# A minibinder against an alanine-rich helical surface

An alanine near the end of a helix lay at the heart of the binding site on 5-carboxymethyl-2-hydroxymuconate Delta-isomerase from Rhodobacterales. With other small nonpolar residues, it formed a patch that spanned two helices and was bordered by acidic side chains. A 93-residue minibinder against this surface was varied in successive trials, each made from and compared with the running best. All structures and binding effects described here were computed, not measured.

Target sequence: MPHIVVEYAGLDLPEGLIEALTEAMAAHPEVPETAVKLRAYRADSFRLLSGETAFVNVTLRLMDTRPEVQHMELADAALAVLETHLPGSCALGVETASIPRSSFRKRGGLSEA

Starting binder sequence: GDTLRLEVDGKPVEIPYDDDDVAEMKKRPVKETFTLDGVEYRLTFFLIEREEVLDDGRRVLRRTWRLKVKPLDGSKEPKVKVDPPTQDIPLDN

The two are predicted to dock like this:
């Protein structure tokens, strides 16, 4: 982990954004490259009271064993990627969610332990 | 040109970069290789810029370097520091 969840509406995600987001997370010294996973969801319906015509919101799902400074560093990196790929008419947000390690279970392919 | 200064296991390394490099590394991480003491390394680096308002009200563009160094021969990952890790560029007037 991290898992990157992208929620958006009002535009198509630009070419290269998903790649840049995953790469920006993997560039952090404390993030194993093979642990980074991303999925994106377009909202069927949306409304923004700000007058902006689109939004992209990113949730970084991180183990609760990571110190808060890593949450901030990863969120800063994610927002920087969004700002360089998306127009100013697009509302942007990044948040982190702490996932309890004690209840997390996973299986990856045949090589993971 | 500018120079990225880092320490790899306490040894100094300088990596040149230019304005085209800055433009690219603001969008996504950039990868380069360098050699130190006969070992080749992959440097992955990313530049985060954000407008900040200082305590005295001045506006700056805070430039922060994020980087990762891996040896290409499969040896242990080194301890890495960047100097300076952040830089404030004045935006006011």
């Amino acid at each position: 982990m991290p898992h990157i969840v992208v929620e958006y509406a009002g535009l198509d995600l630009p070419e290269g954004l998903i790649e840049a987001l995953t790469e920006a997370m993997a560039a952090h010294p404390e993030v194993p490259e093979t642990a980074v996973k991303l999925r994106a969801y377009r909202a069927d319906s949306f409304r923004l009271l700000s007058g902006e015509t689109a939004f992209v919101n990113v949730t970084l799902r991180l183990m609760d064993t990571r110190p808060e400074v890593q949450h901030m560093e990863l969120a800063d990196a994610a927002l920087a990627v969004l700002e360089t790929h998306l127009p100013g008419s697009c509302a942007l947000g990044v948040e982190t969610a702490s996932i309890p390690r004690s209840s997390f279970r996973k299986r990856g392919g045949l090589s993971e332990a | 040109g500018d120079t990225l200064r880092l320490e790899v296991d306490g040894k100094p390394v300088e990596i040149p970069y230019d304005d085209d490099d800055v433009a690219e590394m603001k969008k996504r991480p950039v990868k380069e290789t360098f050699t130190l003491d006969g070992v080749e390394y992959r440097l992955t680096f990313f530049l985060i810029e954000r407008e900040e308002v200082l305590d005295d009200g001045r506006r700056v563009l805070r430039r922060t370097w994020r980087l990762k160094v891996k040896p290409l021969d499969g040896s242990k990952e080194p301890k890495v520091k960047v100097d300076p890790p952040t830089q404030d560029i004045p935006l006011d007037n």

In the starting model, the binder's fourth strand laid Thr44, Phe46 and Ile48 across the target helices. Binder Pro29, in a loop, and Lys68, on the fifth strand, joined Thr44 around the central alanine, target Ala27.

## The nonpolar patch and its polar rim

The first trial, F46L, was predicted to bind far more weakly than the starting design. Binder Phe46 had rested against target Ala24, Ala77 and Val81, bridging the helices, and with leucine the binder could not be placed reliably. The smaller side chain may have covered too little of the patch in this version of the binder.

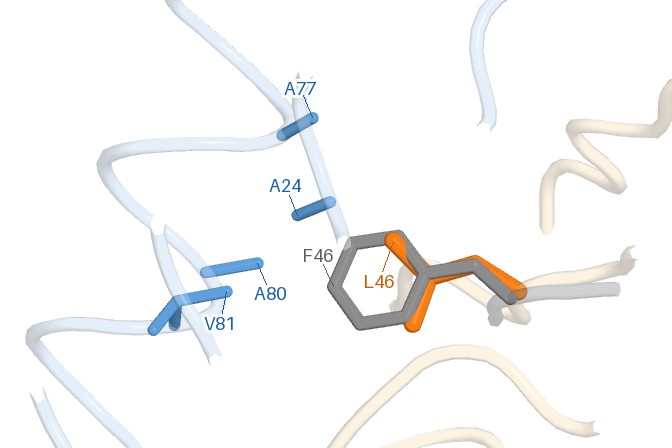
F46L is shown near target Ala24, Ala77, Ala80 and Val81, with the old side chain gray, the new one orange and target residues blue. These views use one predicted model apiece and draw its polar contacts as dashes; only those that persist from model to model count as bonds in the text.

R28E, in the binder's loop, gave a large predicted loss. Arg28 had lain against target Ala20 and formed a salt bridge with target Glu23, whereas the variant had no dependable binding geometry. Glutamate probably turned that attraction into repulsion.

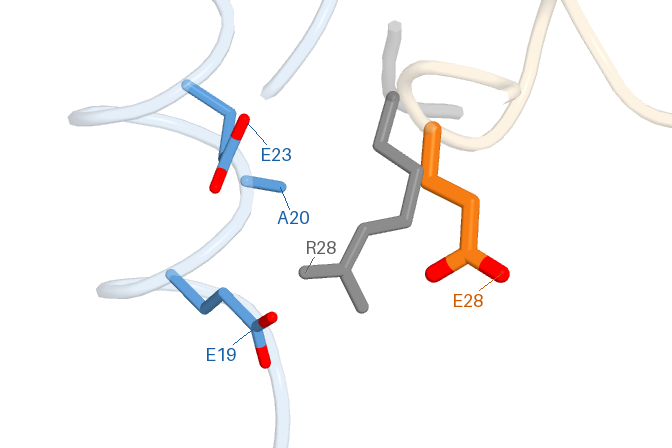
R28E is shown beside target Glu19, Ala20 and Glu23.

On the fourth strand, R50E was expected to reduce affinity sharply. Binder Arg50 had paired with target Glu83, and no credible complex emerged after the charge reversal. With target Asp76 also nearby, this rim was plausibly a poor place for another acid.

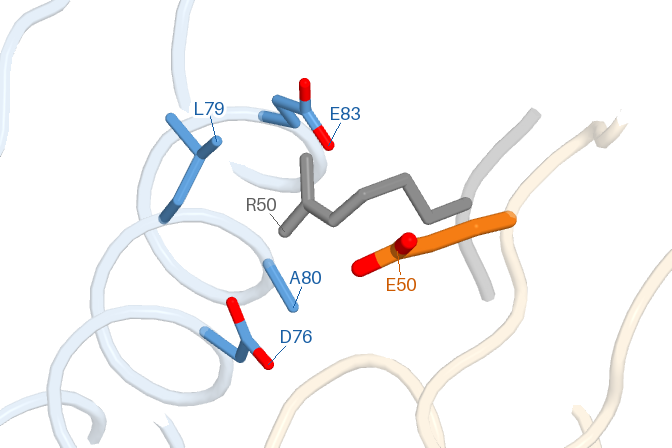
R50E appears with target Asp76, Leu79, Ala80 and Glu83.

R28Y was predicted to be severely damaging. Tyrosine offered nonpolar surface but could not reproduce the salt bridge to target Glu23, and the binder's placement became uncertain. This suggested that avoiding a negative charge at this position was not enough.

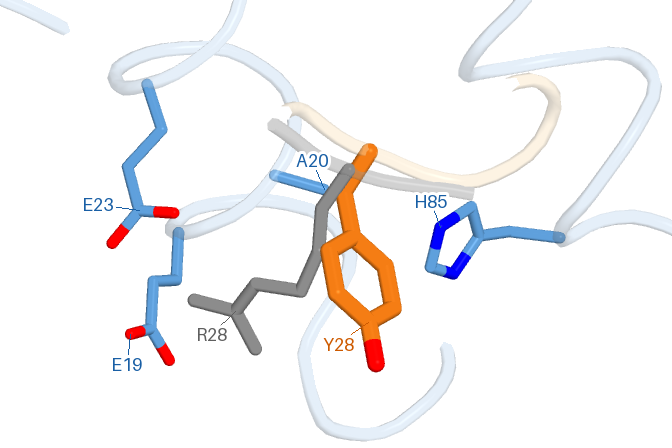
R28Y is drawn with target Glu19, Ala20, Glu23 and His85.

K26N, in the binder's first helix, was predicted to impair binding greatly. Lys26 had made a hydrogen bond through its backbone to target Thr84, while the variant lacked a well-defined bound position. Asparagine has the same backbone groups, so that contact did not explain the loss.

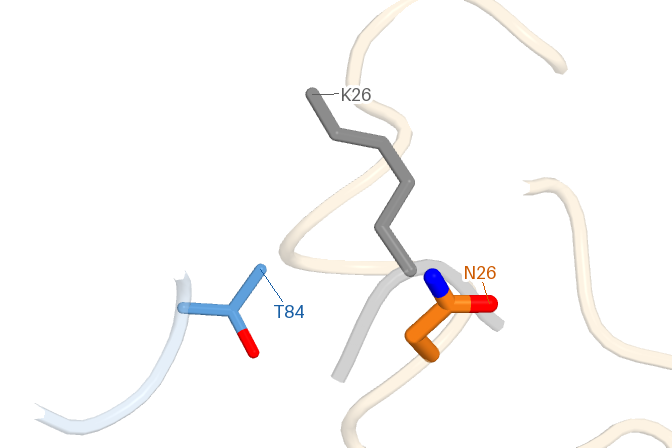
K26N is laid onto the earlier design's pose beside target Thr84.

The next trial, R28P, brought a large predicted loss. No trustworthy arrangement replaced the one in which arginine met target Ala20 and Glu23. Proline may have distorted the loop, but the simplest reading of all three substitutions here was that the site favored arginine's long, positively charged side chain.

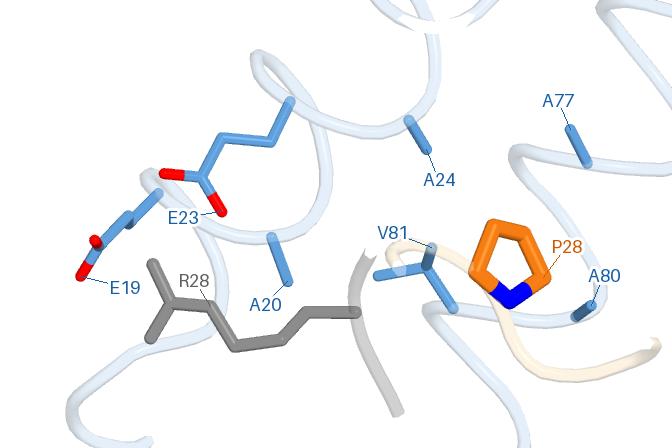
R28P is shown with target residues including Glu19, Ala20, Glu23 and Ala24.

A variant combining P29Q, F46W and R50T was predicted to bind much more weakly. Binder Pro29 had nestled against target Glu23, Ala24 and Ala27, and the new sequence could not be positioned with confidence. A looser loop, a bulkier ring on the patch or the missing salt bridge to target Glu83 could each have contributed.

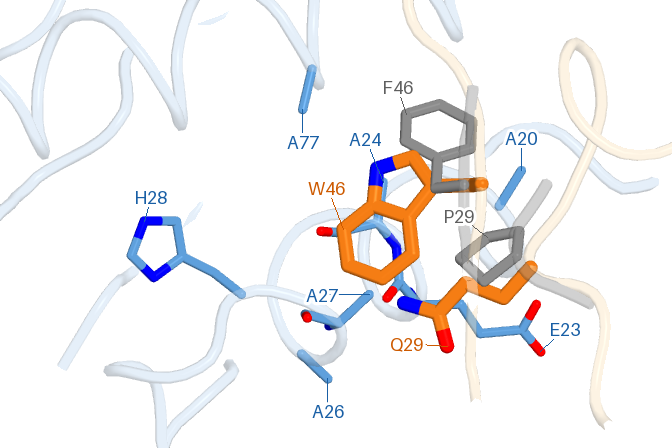
P29Q and F46W are laid onto the earlier design's pose near target Glu23, Ala24, Ala27 and Ala77.

Together, P29Y, E49Y and R50A were expected to reduce affinity greatly. They replaced the same compact proline and charged arginine, along with binder Glu49, which had no steady contact with the target. The modelled complex was unreliable, and the loss could not be assigned to one substitution.

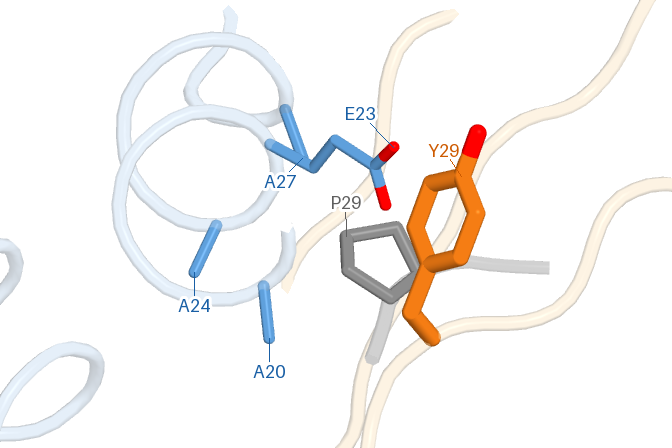
P29Y is laid onto the earlier design's pose beside target Ala20, Glu23, Ala24 and Ala27.

## The helix end at target Thr84 and His85

K27R, in the binder's first helix, was predicted to improve binding and became the running best. Lys27 had only grazed target Ala20, Val81, Thr84 and His85. Arginine formed hydrogen bonds to the Thr84 backbone and to His85, and also lay against the histidine. Its flat guanidinium group, rich in hydrogen bond donors, probably suited this helix end better than lysine's amine.

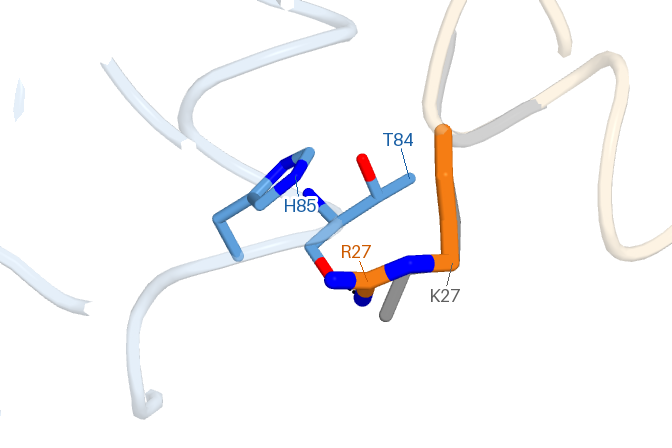
K27R is shown beside target Thr84 and His85.

On this new background, R27Y, R50T and L67K produced a large predicted loss. Binder Arg50 had by now only brushed target Asp76 and Leu79, and binder Leu67 had scarcely reached target Ala27 and Pro29. The variant had no convincing bound arrangement. Removal of the Arg27 hydrogen bonds was a plausible cause, although this trial did not isolate it.

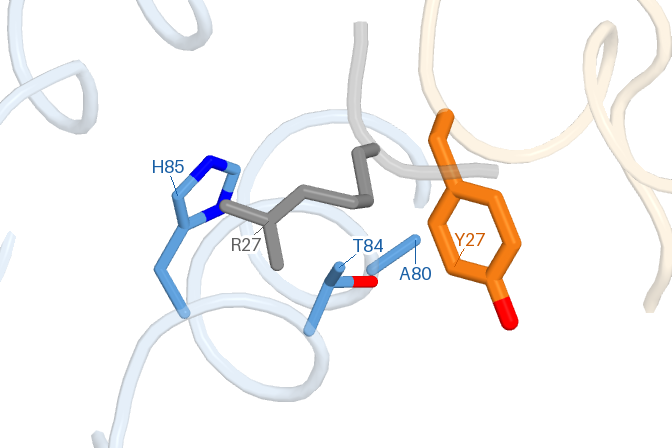
R27Y appears with target Ala80, Thr84 and His85.

With K26Q, the binder was predicted to bind more weakly. Glutamine kept the backbone hydrogen bond to target Thr84, but elsewhere binder Arg66 lost a hydrogen bond to the backbone of target Glu73. The local contacts offered no explanation for that distant change.

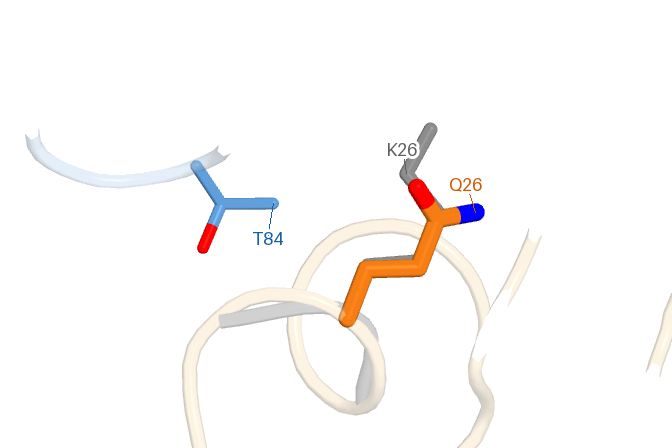
K26Q is drawn next to target Thr84.

## The edge around target Glu73 and Asp76

R66M, on the fifth strand, was expected to enhance affinity and was carried forward with K27R. Binder Arg66 had leaned on target Glu73 and bonded to its backbone, whereas methionine lay against target Ala27, His28 and Ala77. Binder Phe46 also gained contact with target Ala80, while binder Lys26 lost its bond to target Thr84. A flexible nonpolar side chain reaching both helices apparently outweighed the lost hydrogen bonds.

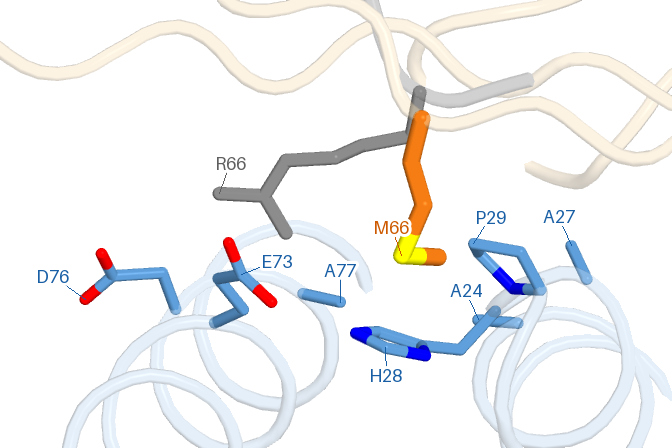
R66M is shown among target residues including Ala27, His28, Glu73 and Ala77.

R50Y was predicted to impair binding. In the running best, binder Arg50 had formed a salt bridge with target Asp76, which tyrosine only skimmed. Binder Met66 gained contact with target Glu73, but this seemingly did not make up for the missing charge pair.

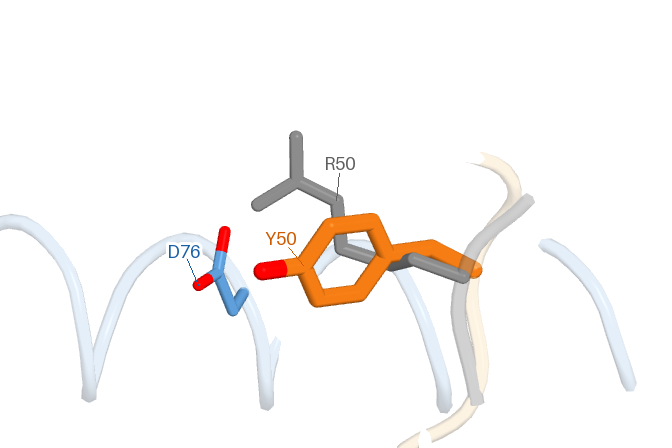
R50Y appears beside target Asp76.

## From the helix end to the nonpolar patch

R27A was predicted to be strongly damaging. Binder Arg27 had both touched and hydrogen-bonded to target Thr84 and His85, whereas alanine made only a backbone hydrogen bond to His85. Although binder Lys26 regained its bond to target Thr84, backbone contacts appeared to be a poor replacement for the arginine side chain.

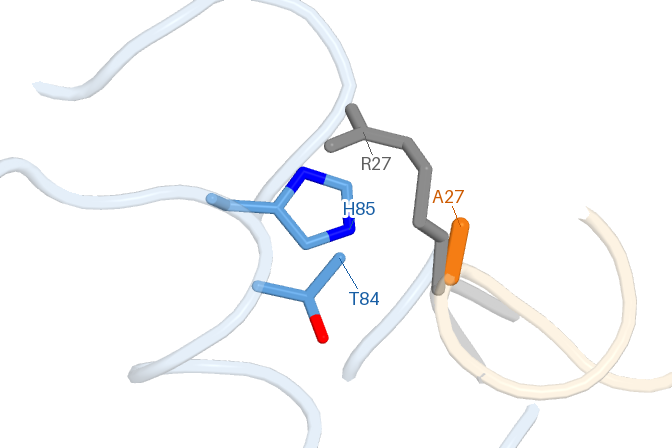
R27A is shown with target Thr84 and His85.

For R27E, the outcome was a large predicted loss. Glutamate rested against target Thr84 but made none of arginine's hydrogen bonds, and binder Lys26 again recovered its backbone bond. Since lysine had also fared worse than arginine, the position probably depended on guanidinium geometry beyond positive charge alone.

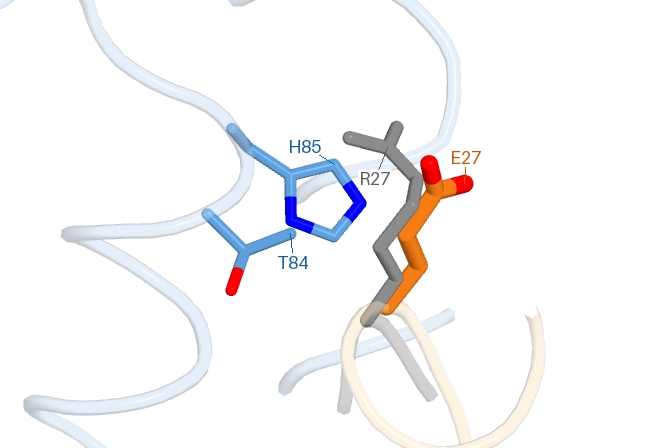
R27E is drawn beside target Thr84 and His85.

The combination of F45A, F46L and L67V was predicted to bind more tightly and became the running best. Binder Leu46 kept contact with target Ala24 and Ala77 but gave up Ala80 and Val81, while binder Met66 gained contact with target Glu73. Binder position 45 had no steady target contact before or after, and Val67, like Leu67, only grazed target Ala27 and Pro29. These contacts did not clearly explain the gain, and no single substitution could be credited. F46L alone had caused a large predicted loss in the starting design, so its effect apparently depended on the accompanying or earlier substitutions.

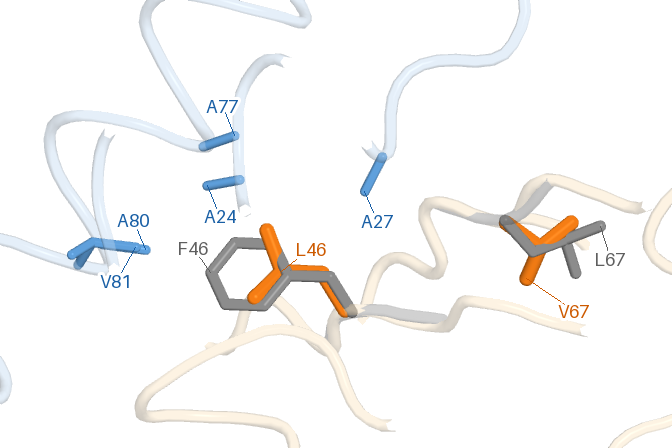
F46L and L67V are shown with target Ala24, Ala27, Ala77, Ala80 and Val81.

## The whole interface

The best design overall carried K27R, F45A, F46L, R66M and L67V. It was predicted to bind far more tightly than the starting design, and its interface was modelled with confidence.

Final binder sequence: GDTLRLEVDGKPVEIPYDDDDVAEMKRRPVKETFTLDGVEYRLTALLIEREEVLDDGRRVLRRTWMVKVKPLDGSKEPKVKVDPPTQDIPLDN

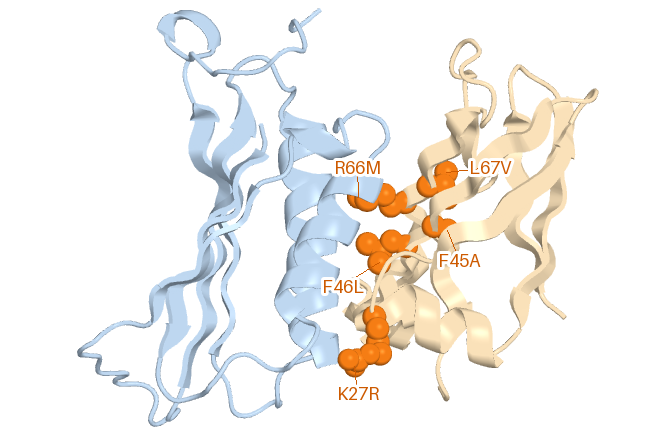
The final complex is shown with the target pale blue, the binder pale orange and the side chains that differ from the start as orange spheres.

The predictions favored a largely nonpolar binder surface over the target's alanines, supplied by Pro29, Thr44, Leu46, Ile48 and Met66. Methionine was preferred to arginine at position 66, while leucine at position 46 was accepted only in the company of other substitutions. Around this center, the models favored long basic side chains: binder Arg27 at target Thr84 and His85, and binder Arg28 at target Glu23. Binder Lys68 bonded to the backbone of target Ala26, His28 and Val31, although it, like Thr44 and Ile48, was never varied.

The predictions disfavored replacing binder Arg27 or Arg28, placing glutamate at positions 27, 28 or 50, and exchanging Lys26 for an amide side chain. They also favored keeping Arg50 near the target's acidic rim, even though its partner shifted between models and it was not among the final design's main contacts.